# Editing a nanobody against HPr

The target is the phosphocarrier protein HPr from Bacillota.

Target sequence: MQKLTYKVKKMVGIHARPASALAQFARMYQSDIKLYCQNRCANAKRMVEIMELSIHKDEEILFEICGEDECRVVKALQQYCHSYL

Starting nanobody, numbered sequentially along the chain: QVQLQESGGGLVQAGGSLRLSCAASGSISSLNARGWYRQAPGKEREFVAGIIAIGVANYADSVKGRFTISRDNAKNTVYLQMNSLKPEDTAVYYCAVAVVDDDDDDINVKGGFDYWGQGTQVTVSS

The two are predicted to dock like this:
């Protein structure tokens, strides 16, 4: 299992468009990807669940990644967060 | 259902280039992720490259800088430009699609792509 913590910086919040983009990005990988904000959990591959977390700028998020490609996924998500979140 | 057709594979000498195409047909949402996996004989299928609807791409470390994924949404086609090919790039290349569905009753979303092509052989000779 891999974990990634990130503080949202580049947008007011993760609304429909950012949530759709993140879910699409997560769907490219085999690992299960869970996204936490304030101890609430979403499947990062489902945009509706991401939206329900109501993530805003300056909030800390946690990804938990578990699967065959988890090491590759954590690197990809780290770059994604830095560039787009 | 979605059907995927790969093309552009073949035999090329090391250092050469190939461009793979993957046309998709059937019921496709514009909210999809597209990608390429490959499988060499005796090895597990591995991620090569992926691209989301807005053009954000990601690559396996082994191909970064040599391969470029792109998409033409109007034609429902994804491309993989492969430059500086090496013998270790020899594999069957599969294109794939995942559809992100915001109202799907199937809550068990795990694994990667939903639909796969039949594959195209790429052989890189020394």
């Amino acid at each position: 299992m891999q974990k990634l913590t990130y503080k949202v910086k580049k947008m007011v919040g993760i609304h429909a468009r950012p949530a759709s983009a993140l879910a699409q990005f997560a769907r490219m990988y085999q690992s299960d990807i869970k996204l936490y904000c304030q101890n609430r959990c979403a499947n990062a591959k489902r945009m509706v669940e991401i939206m329900e977390l109501s993530i805003h700028k300056d909030e800390e998020i946690l990804f938990e990644i578990c699967g065959e490609d988890e090491c590759r996924v954590v690197k990809a998500l780290q770059q994604y967060c830095h560039s787009y979140l | 259902q979605v059907q995927l057709q790969e093309s552009g594979g073949g035999l090329v000498q090391a250092g050469g280039s190939l461009r793979l195409s993957c046309a998709a047909s059937g019921s496709i949402s514009s909210l999809n992720a597209r990608g390429w996996y490959r499988q060499a004989p005796g090895k597990e299928r591995e991620f090569v490259a992926g691209i989301i609807a807005i053009g954000v791409a990601n690559y396996a470390d082994s191909v970064k800088g040599r391969f470029t994924i792109s998409r033409d949404n109007a034609k429902n086609t994804v491309y993989l430009q492969m430059n500086s090919l090496k013998p270790e790039d020899t594999a069957v290349y599969y294109c794939a699609v995942a559809v992100v569905d915001d109202d799907d009753d199937d809550i068990n979303v795990k694994g990667g792509f939903d639909y796969w092509g039949q594959g195209t052989q790429v052989t890189v000779s020394s």

All structures and effects described here come from modelling, and none has been checked in the lab.

## Round 1: G50D

Gly50 in the binder's CDR2 only grazes target Met28. G50D is predicted to impair binding severely, so the starting design remains the parent sequence. The variant has no reliable docked structure. There may be too little room here for a side chain, especially a charged one beside methionine.

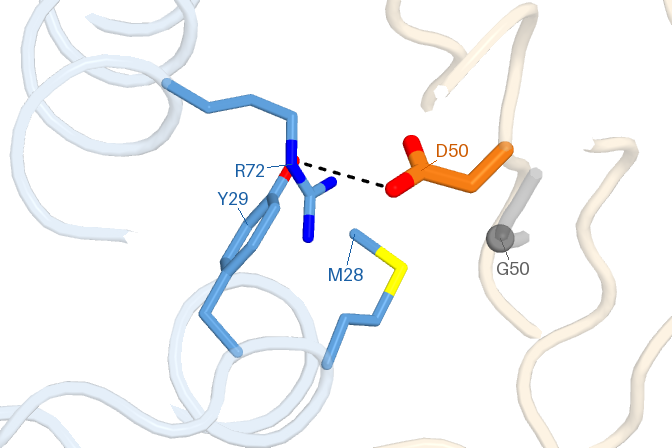
G50D near target Met28, Tyr29 and Arg72, with the old side chain gray, the new one orange and target residues blue. Here and below, any dashes link polar atoms that lie close in one sampled model; the description keeps to bonds found in a majority of the models.

## Round 2: L31I

Leu31 in CDR1 brushes target Ser20 and Gln24. The prediction for L31I is greatly impaired binding, and the edit is dropped. The model cannot place the binder with confidence. Isoleucine's branching next to the backbone might disturb the loop, but the contacts don't settle it.

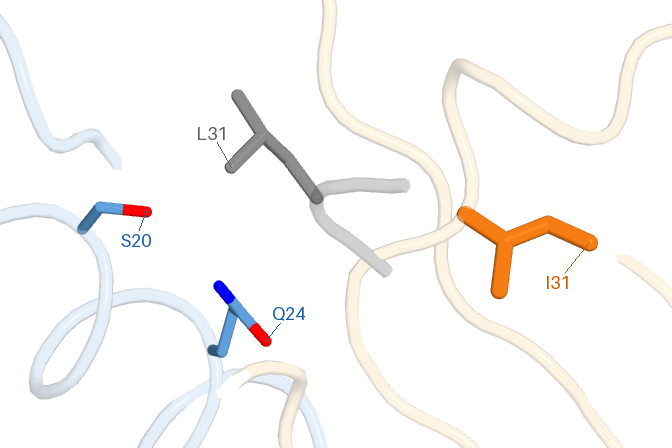
L31I, overlaid on the parent's pose, with target Ser20 and Gln24.

## Round 3: I52W

Ile52 in CDR2 rests against Ala21, Gln24 and Phe25 on a target helix. I52W is predicted to impair binding badly and is discarded. No dependable complex emerges, probably because the indole ring is too large for a spot that isoleucine already fills.

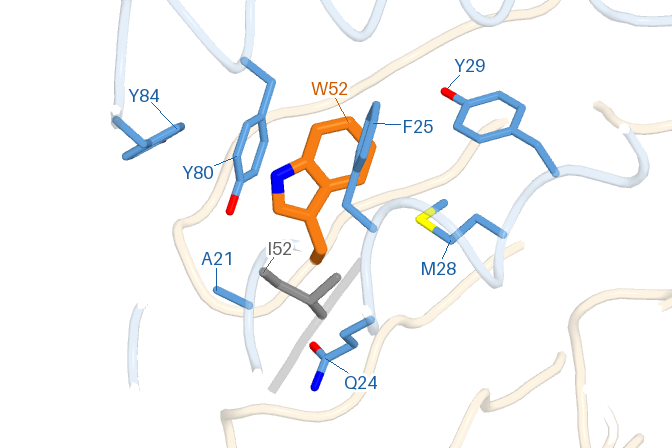
I52W among target Ala21, Gln24, Phe25, Met28, Tyr29, Tyr80 and Tyr84.

## Round 4: A53S

The backbone of Ala53 in CDR2 hydrogen-bonds to target Gln24. A53S is predicted to improve binding and joins the parent sequence. Serine keeps that bond and adds a side-chain bond to the same glutamine. This gain for so little added bulk seems to outweigh the loss of binder Asp104's backbone bond to target Arg46.

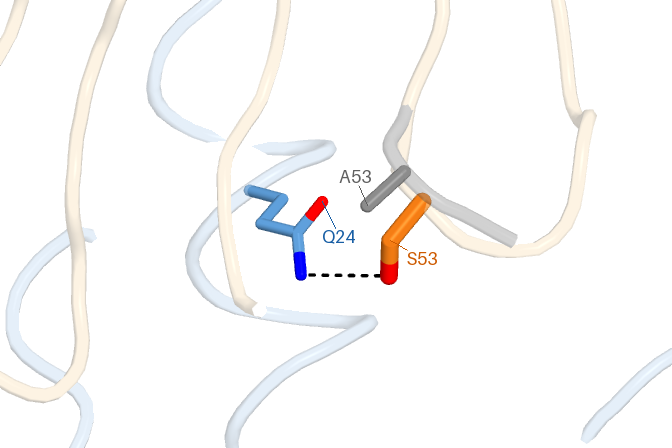
A53S beside target Gln24.

## Round 5: N58D

Asn58 in CDR2 lies against target Met28 and Tyr29 and hydrogen-bonds to the tyrosine. With N58D, predicted binding improves, and the edit is carried forward. Aspartate preserves the hydrogen bond and forms a salt bridge with target Arg72, which binder Phe47 now also contacts. The likely benefit is a complementary charge in nearly the same shape.

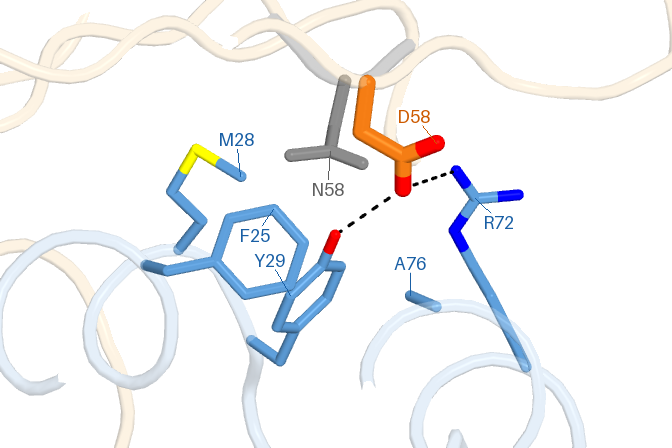
N58D with target Phe25, Met28, Tyr29, Arg72 and Ala76.

## Round 6: R34S, D58E and D114G

Binder Arg34 in CDR1 skims target Met28, Asp58 bonds to target Tyr29 and Arg72, and Asp114 in CDR3 pairs with target Arg27. Together, R34S, D58E and D114G are predicted to impair binding heavily, and the parent sequence stands.

Ser34 and Gly114 make no lasting contact, while the longer Glu58 settles against target Phe25 and Met28 without the aspartate's bonds. Losing the salt bridges to both arginines is a plausible cause, though no single edit can be blamed.

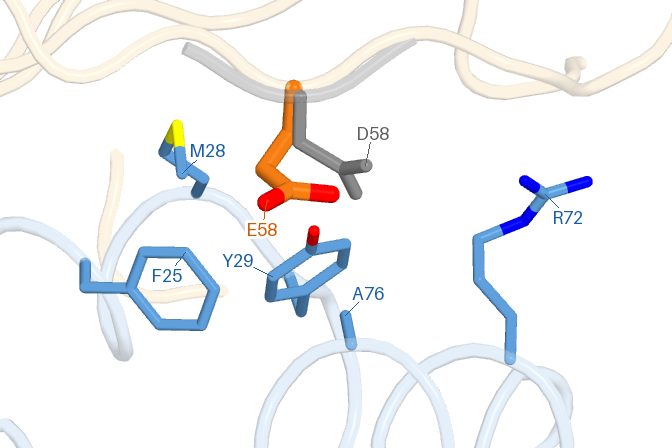
D58E with target Phe25, Met28, Tyr29, Arg72 and Ala76.

## Round 7: A33Y, I52G and G111E

Ala33 in CDR1 sits against target Gln24, and binder Ile52 covers target Ala21, Gln24 and Phe25. Gly111 in CDR3 lightly meets target Arg27, Tyr29, Gln30 and Lys45. Combining A33Y, I52G and G111E sharply impairs predicted binding, so none is kept.

The model finds no convincing arrangement. Tyrosine may crowd the helix while glycine leaves a hydrophobic gap, but the effects cannot be separated.

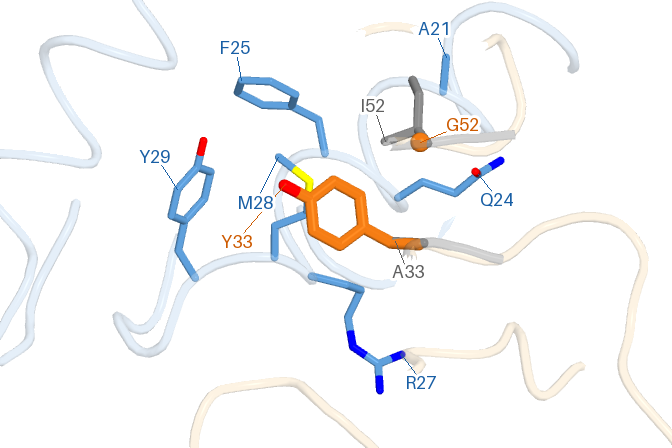
A33Y and I52G, overlaid on the parent's pose, with target Ala21, Gln24, Phe25, Arg27, Met28 and Tyr29.

## Round 8: A33S, I51Y and D102E

Binder Ala33 contacts target Gln24, Ile51 in CDR2 just reaches target Met28, and Asp102 in CDR3 has no regular partner. A33S, I51Y and D102E are jointly predicted to impair binding and are set aside.

Ser33 adds a hydrogen bond to the backbone of Gln24, Tyr51 remains marginal, and Glu102 meets target Met47. These contacts don't explain the decline, although a tyrosine at 51 could strain the nanobody's own packing.

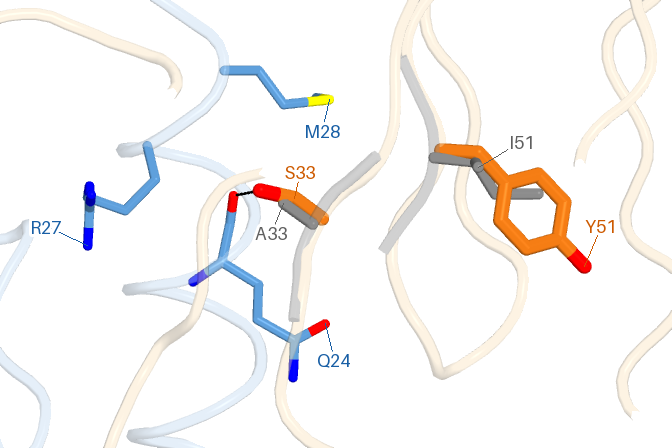
A33S and I51Y with target Gln24, Arg27 and Met28.

## Round 9: D104E

In this round's model of the parent sequence, Asp104 in CDR3 makes a backbone hydrogen bond to target Arg46. D104E leaves predicted binding essentially unchanged and is not adopted. Glu104 only brushes the arginine, suggesting that this bond, also absent in round 4, contributes little.

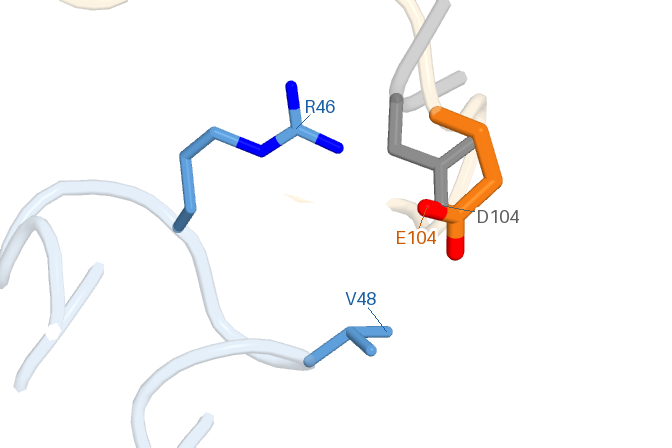
D104E near target Arg46 and Val48.

## Round 10: D102E

Binder Asp102 has no consistent contact with HPr. D102E alone makes no appreciable difference to predicted binding, so aspartate stays. Glu102 merely grazes target Val48. This points to A33S, I51Y or the combination as the problem in round 8.

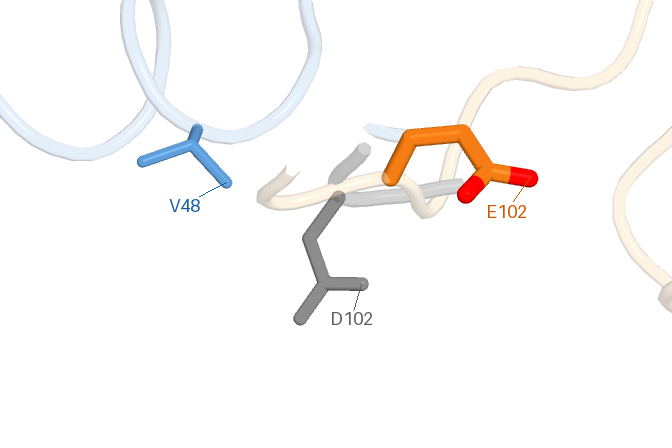
D102E near target Val48.

## Round 11: L31N, Y59G and V99I

Binder Leu31 now leans on target Ser20 and Met47, Tyr59 in CDR2 has no stable partner, and the backbone of Val99 in CDR3 bonds to target Arg27. L31N, Y59G and V99I together are predicted to improve binding, and all enter the parent sequence.

Asn31 hydrogen-bonds to Ser20, the Gly59 backbone bonds to target Arg72, and Ile99 retains only a faint contact with Arg27. Binder Ile52, Ile54 and Val100 gain packing against target Met28, Tyr84 and Arg27, respectively. Both the polar pairing and the closer fit could help, but the credit belongs to the set.

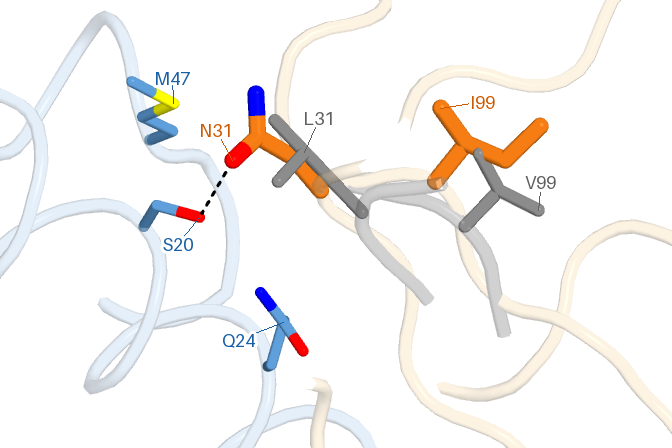
L31N and V99I with target Ser20, Gln24 and Met47.

## Round 12: S53D

Binder Ser53 holds target Gln24 through backbone and side-chain hydrogen bonds. Predicted binding is about level after S53D, and serine is retained. Aspartate makes the same bonds and presses against the glutamine, while some packing elsewhere is lost. Either small polar residue appears to serve.

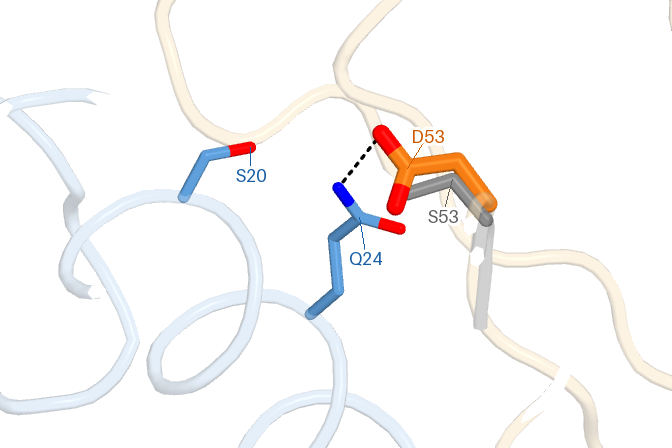
S53D with target Ser20 and Gln24.

## Round 13: D58N, A98S and G112S

Binder Asp58 engages target Tyr29 and Arg72. In CDR3, Ala98 lies against target Arg27 and the Gly112 backbone bonds to it. D58N, A98S and G112S are predicted to impair binding substantially, leaving the parent sequence in place.

Asn58 keeps the Tyr29 bond but loses the salt bridge. Ser98 gains a hydrogen bond to Arg27, whereas Ser112 gives one up and contacts Tyr29. Reversing round 5 probably costs something, though the serines may contribute too.

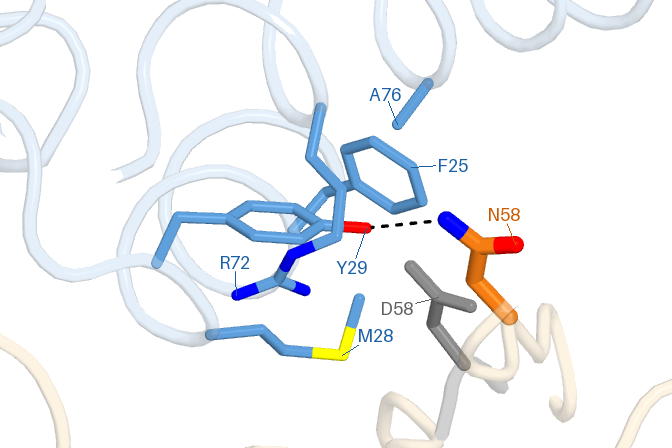
D58N with target Phe25, Met28, Tyr29, Arg72 and Ala76.

## Round 14: G59Y, D101S and D105R

The backbone of binder Gly59 bonds to target Arg72. In CDR3, Asp101 skims target Met47 and Asp105 forms a salt bridge with target Arg46. The predicted effect of G59Y, D101S and D105R is roughly neutral, and they are not taken forward.

Tyr59 and Arg105 lack persistent contacts, and Ser101 brushes target Met47 and Val48. The lost bonds may be dispensable, or offset as binder Tyr37 and Ile99 regain hydrogen bonds to target Met28 and Arg27.

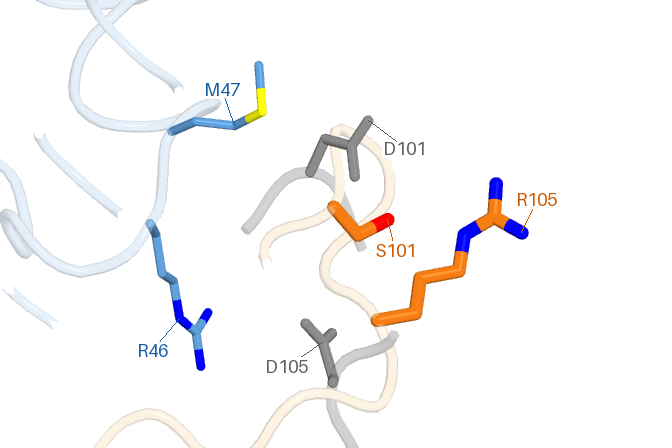
D101S and D105R with target Arg46 and Met47.

## Round 15: G50N

Binder Gly50 is still only just in reach of target Met28. G50N is predicted to impair binding, so glycine stays. Asparagine contacts Met28 and bonds to its backbone, but binder Asn31 and Val100 lose contacts elsewhere. As with aspartate in round 1, a side chain here may push the binder out of position.

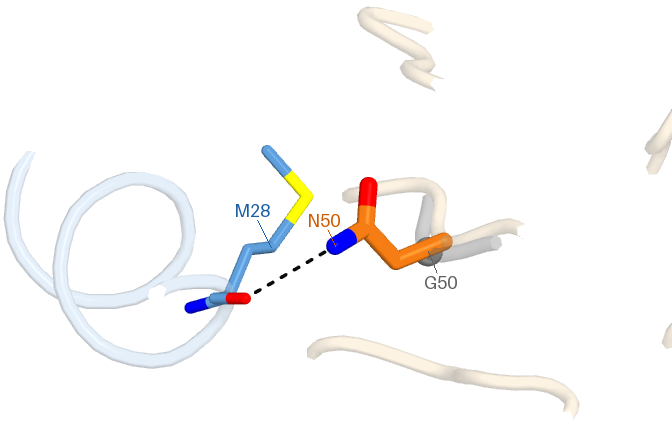
G50N beside target Met28.

## Round 16: V56N

Val56 in CDR2 nestles against target Phe25 and Tyr84. V56N impairs predicted binding and is rejected. Asn56 contacts target Tyr80 and Tyr84 but leaves Phe25, and binder Val100 loses some packing. An amide is probably a poorer match than valine for this aromatic patch.

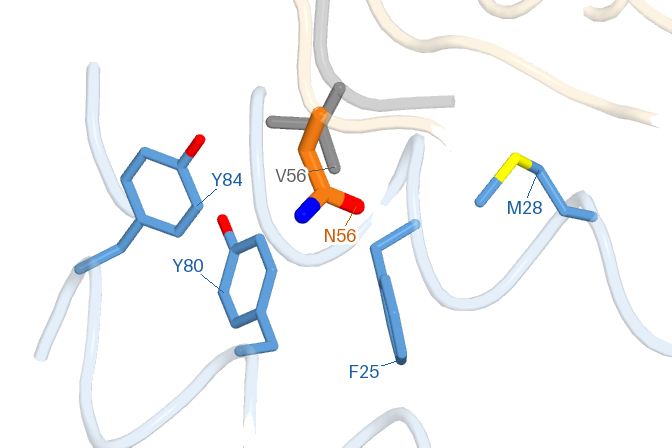
V56N with target Phe25, Met28, Tyr80 and Tyr84.

## Round 17: G111I

Binder Gly111 makes glancing contact with target Arg27 and Lys45. G111I is predicted to leave binding much as it is, and the parent sequence is kept. Isoleucine lies against Lys45, apparently at an edge where extra bulk fits but adds little.

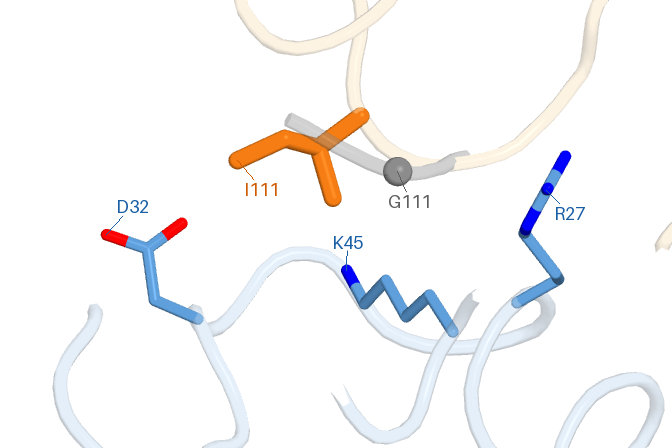
G111I with target Arg27, Asp32 and Lys45.

## What HPr wants from a binder

The best design comes from round 11 and carries L31N, A53S, N58D, Y59G and V99I. Its interface is modelled with confidence, and its predicted binding is greatly improved over the start.

Final sequence: QVQLQESGGGLVQAGGSLRLSCAASGSISSNNARGWYRQAPGKEREFVAGIISIGVADGADSVKGRFTISRDNAKNTVYLQMNSLKPEDTAVYYCAVAIVDDDDDDINVKGGFDYWGQGTQVTVSS

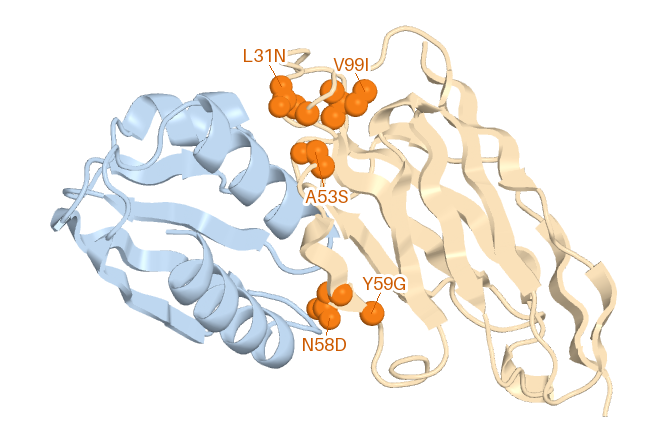
The final complex, with the target pale blue, the binder pale orange and side chains that differ from the start as orange spheres.

The predictions favor moderately sized hydrophobic residues along the target helix from Ser20 to Met28 and the neighboring aromatics. Binder Ile52 covers target Ala21, Gln24 and Met28, and Val56 meets Phe25 and Tyr84. Binder Val100, never edited here, spans the helix and target Met47.

Around that core, they favor short polar side chains: serine or aspartate at binder position 53 for target Gln24, and aspartate at 58 for Tyr29 and Arg72. Binder Asn31 facing target Ser20 and Asp114 facing Arg27 also look well matched, though those choices were only tested alongside other edits.

Keep glycine at binder position 50, and avoid isoleucine at 31, tryptophan at 52 and asparagine at 56. The edits tried at 102, 104 and 111 alone offer no predicted gain, and a new hydrogen bond seems to help only when the surrounding fit survives.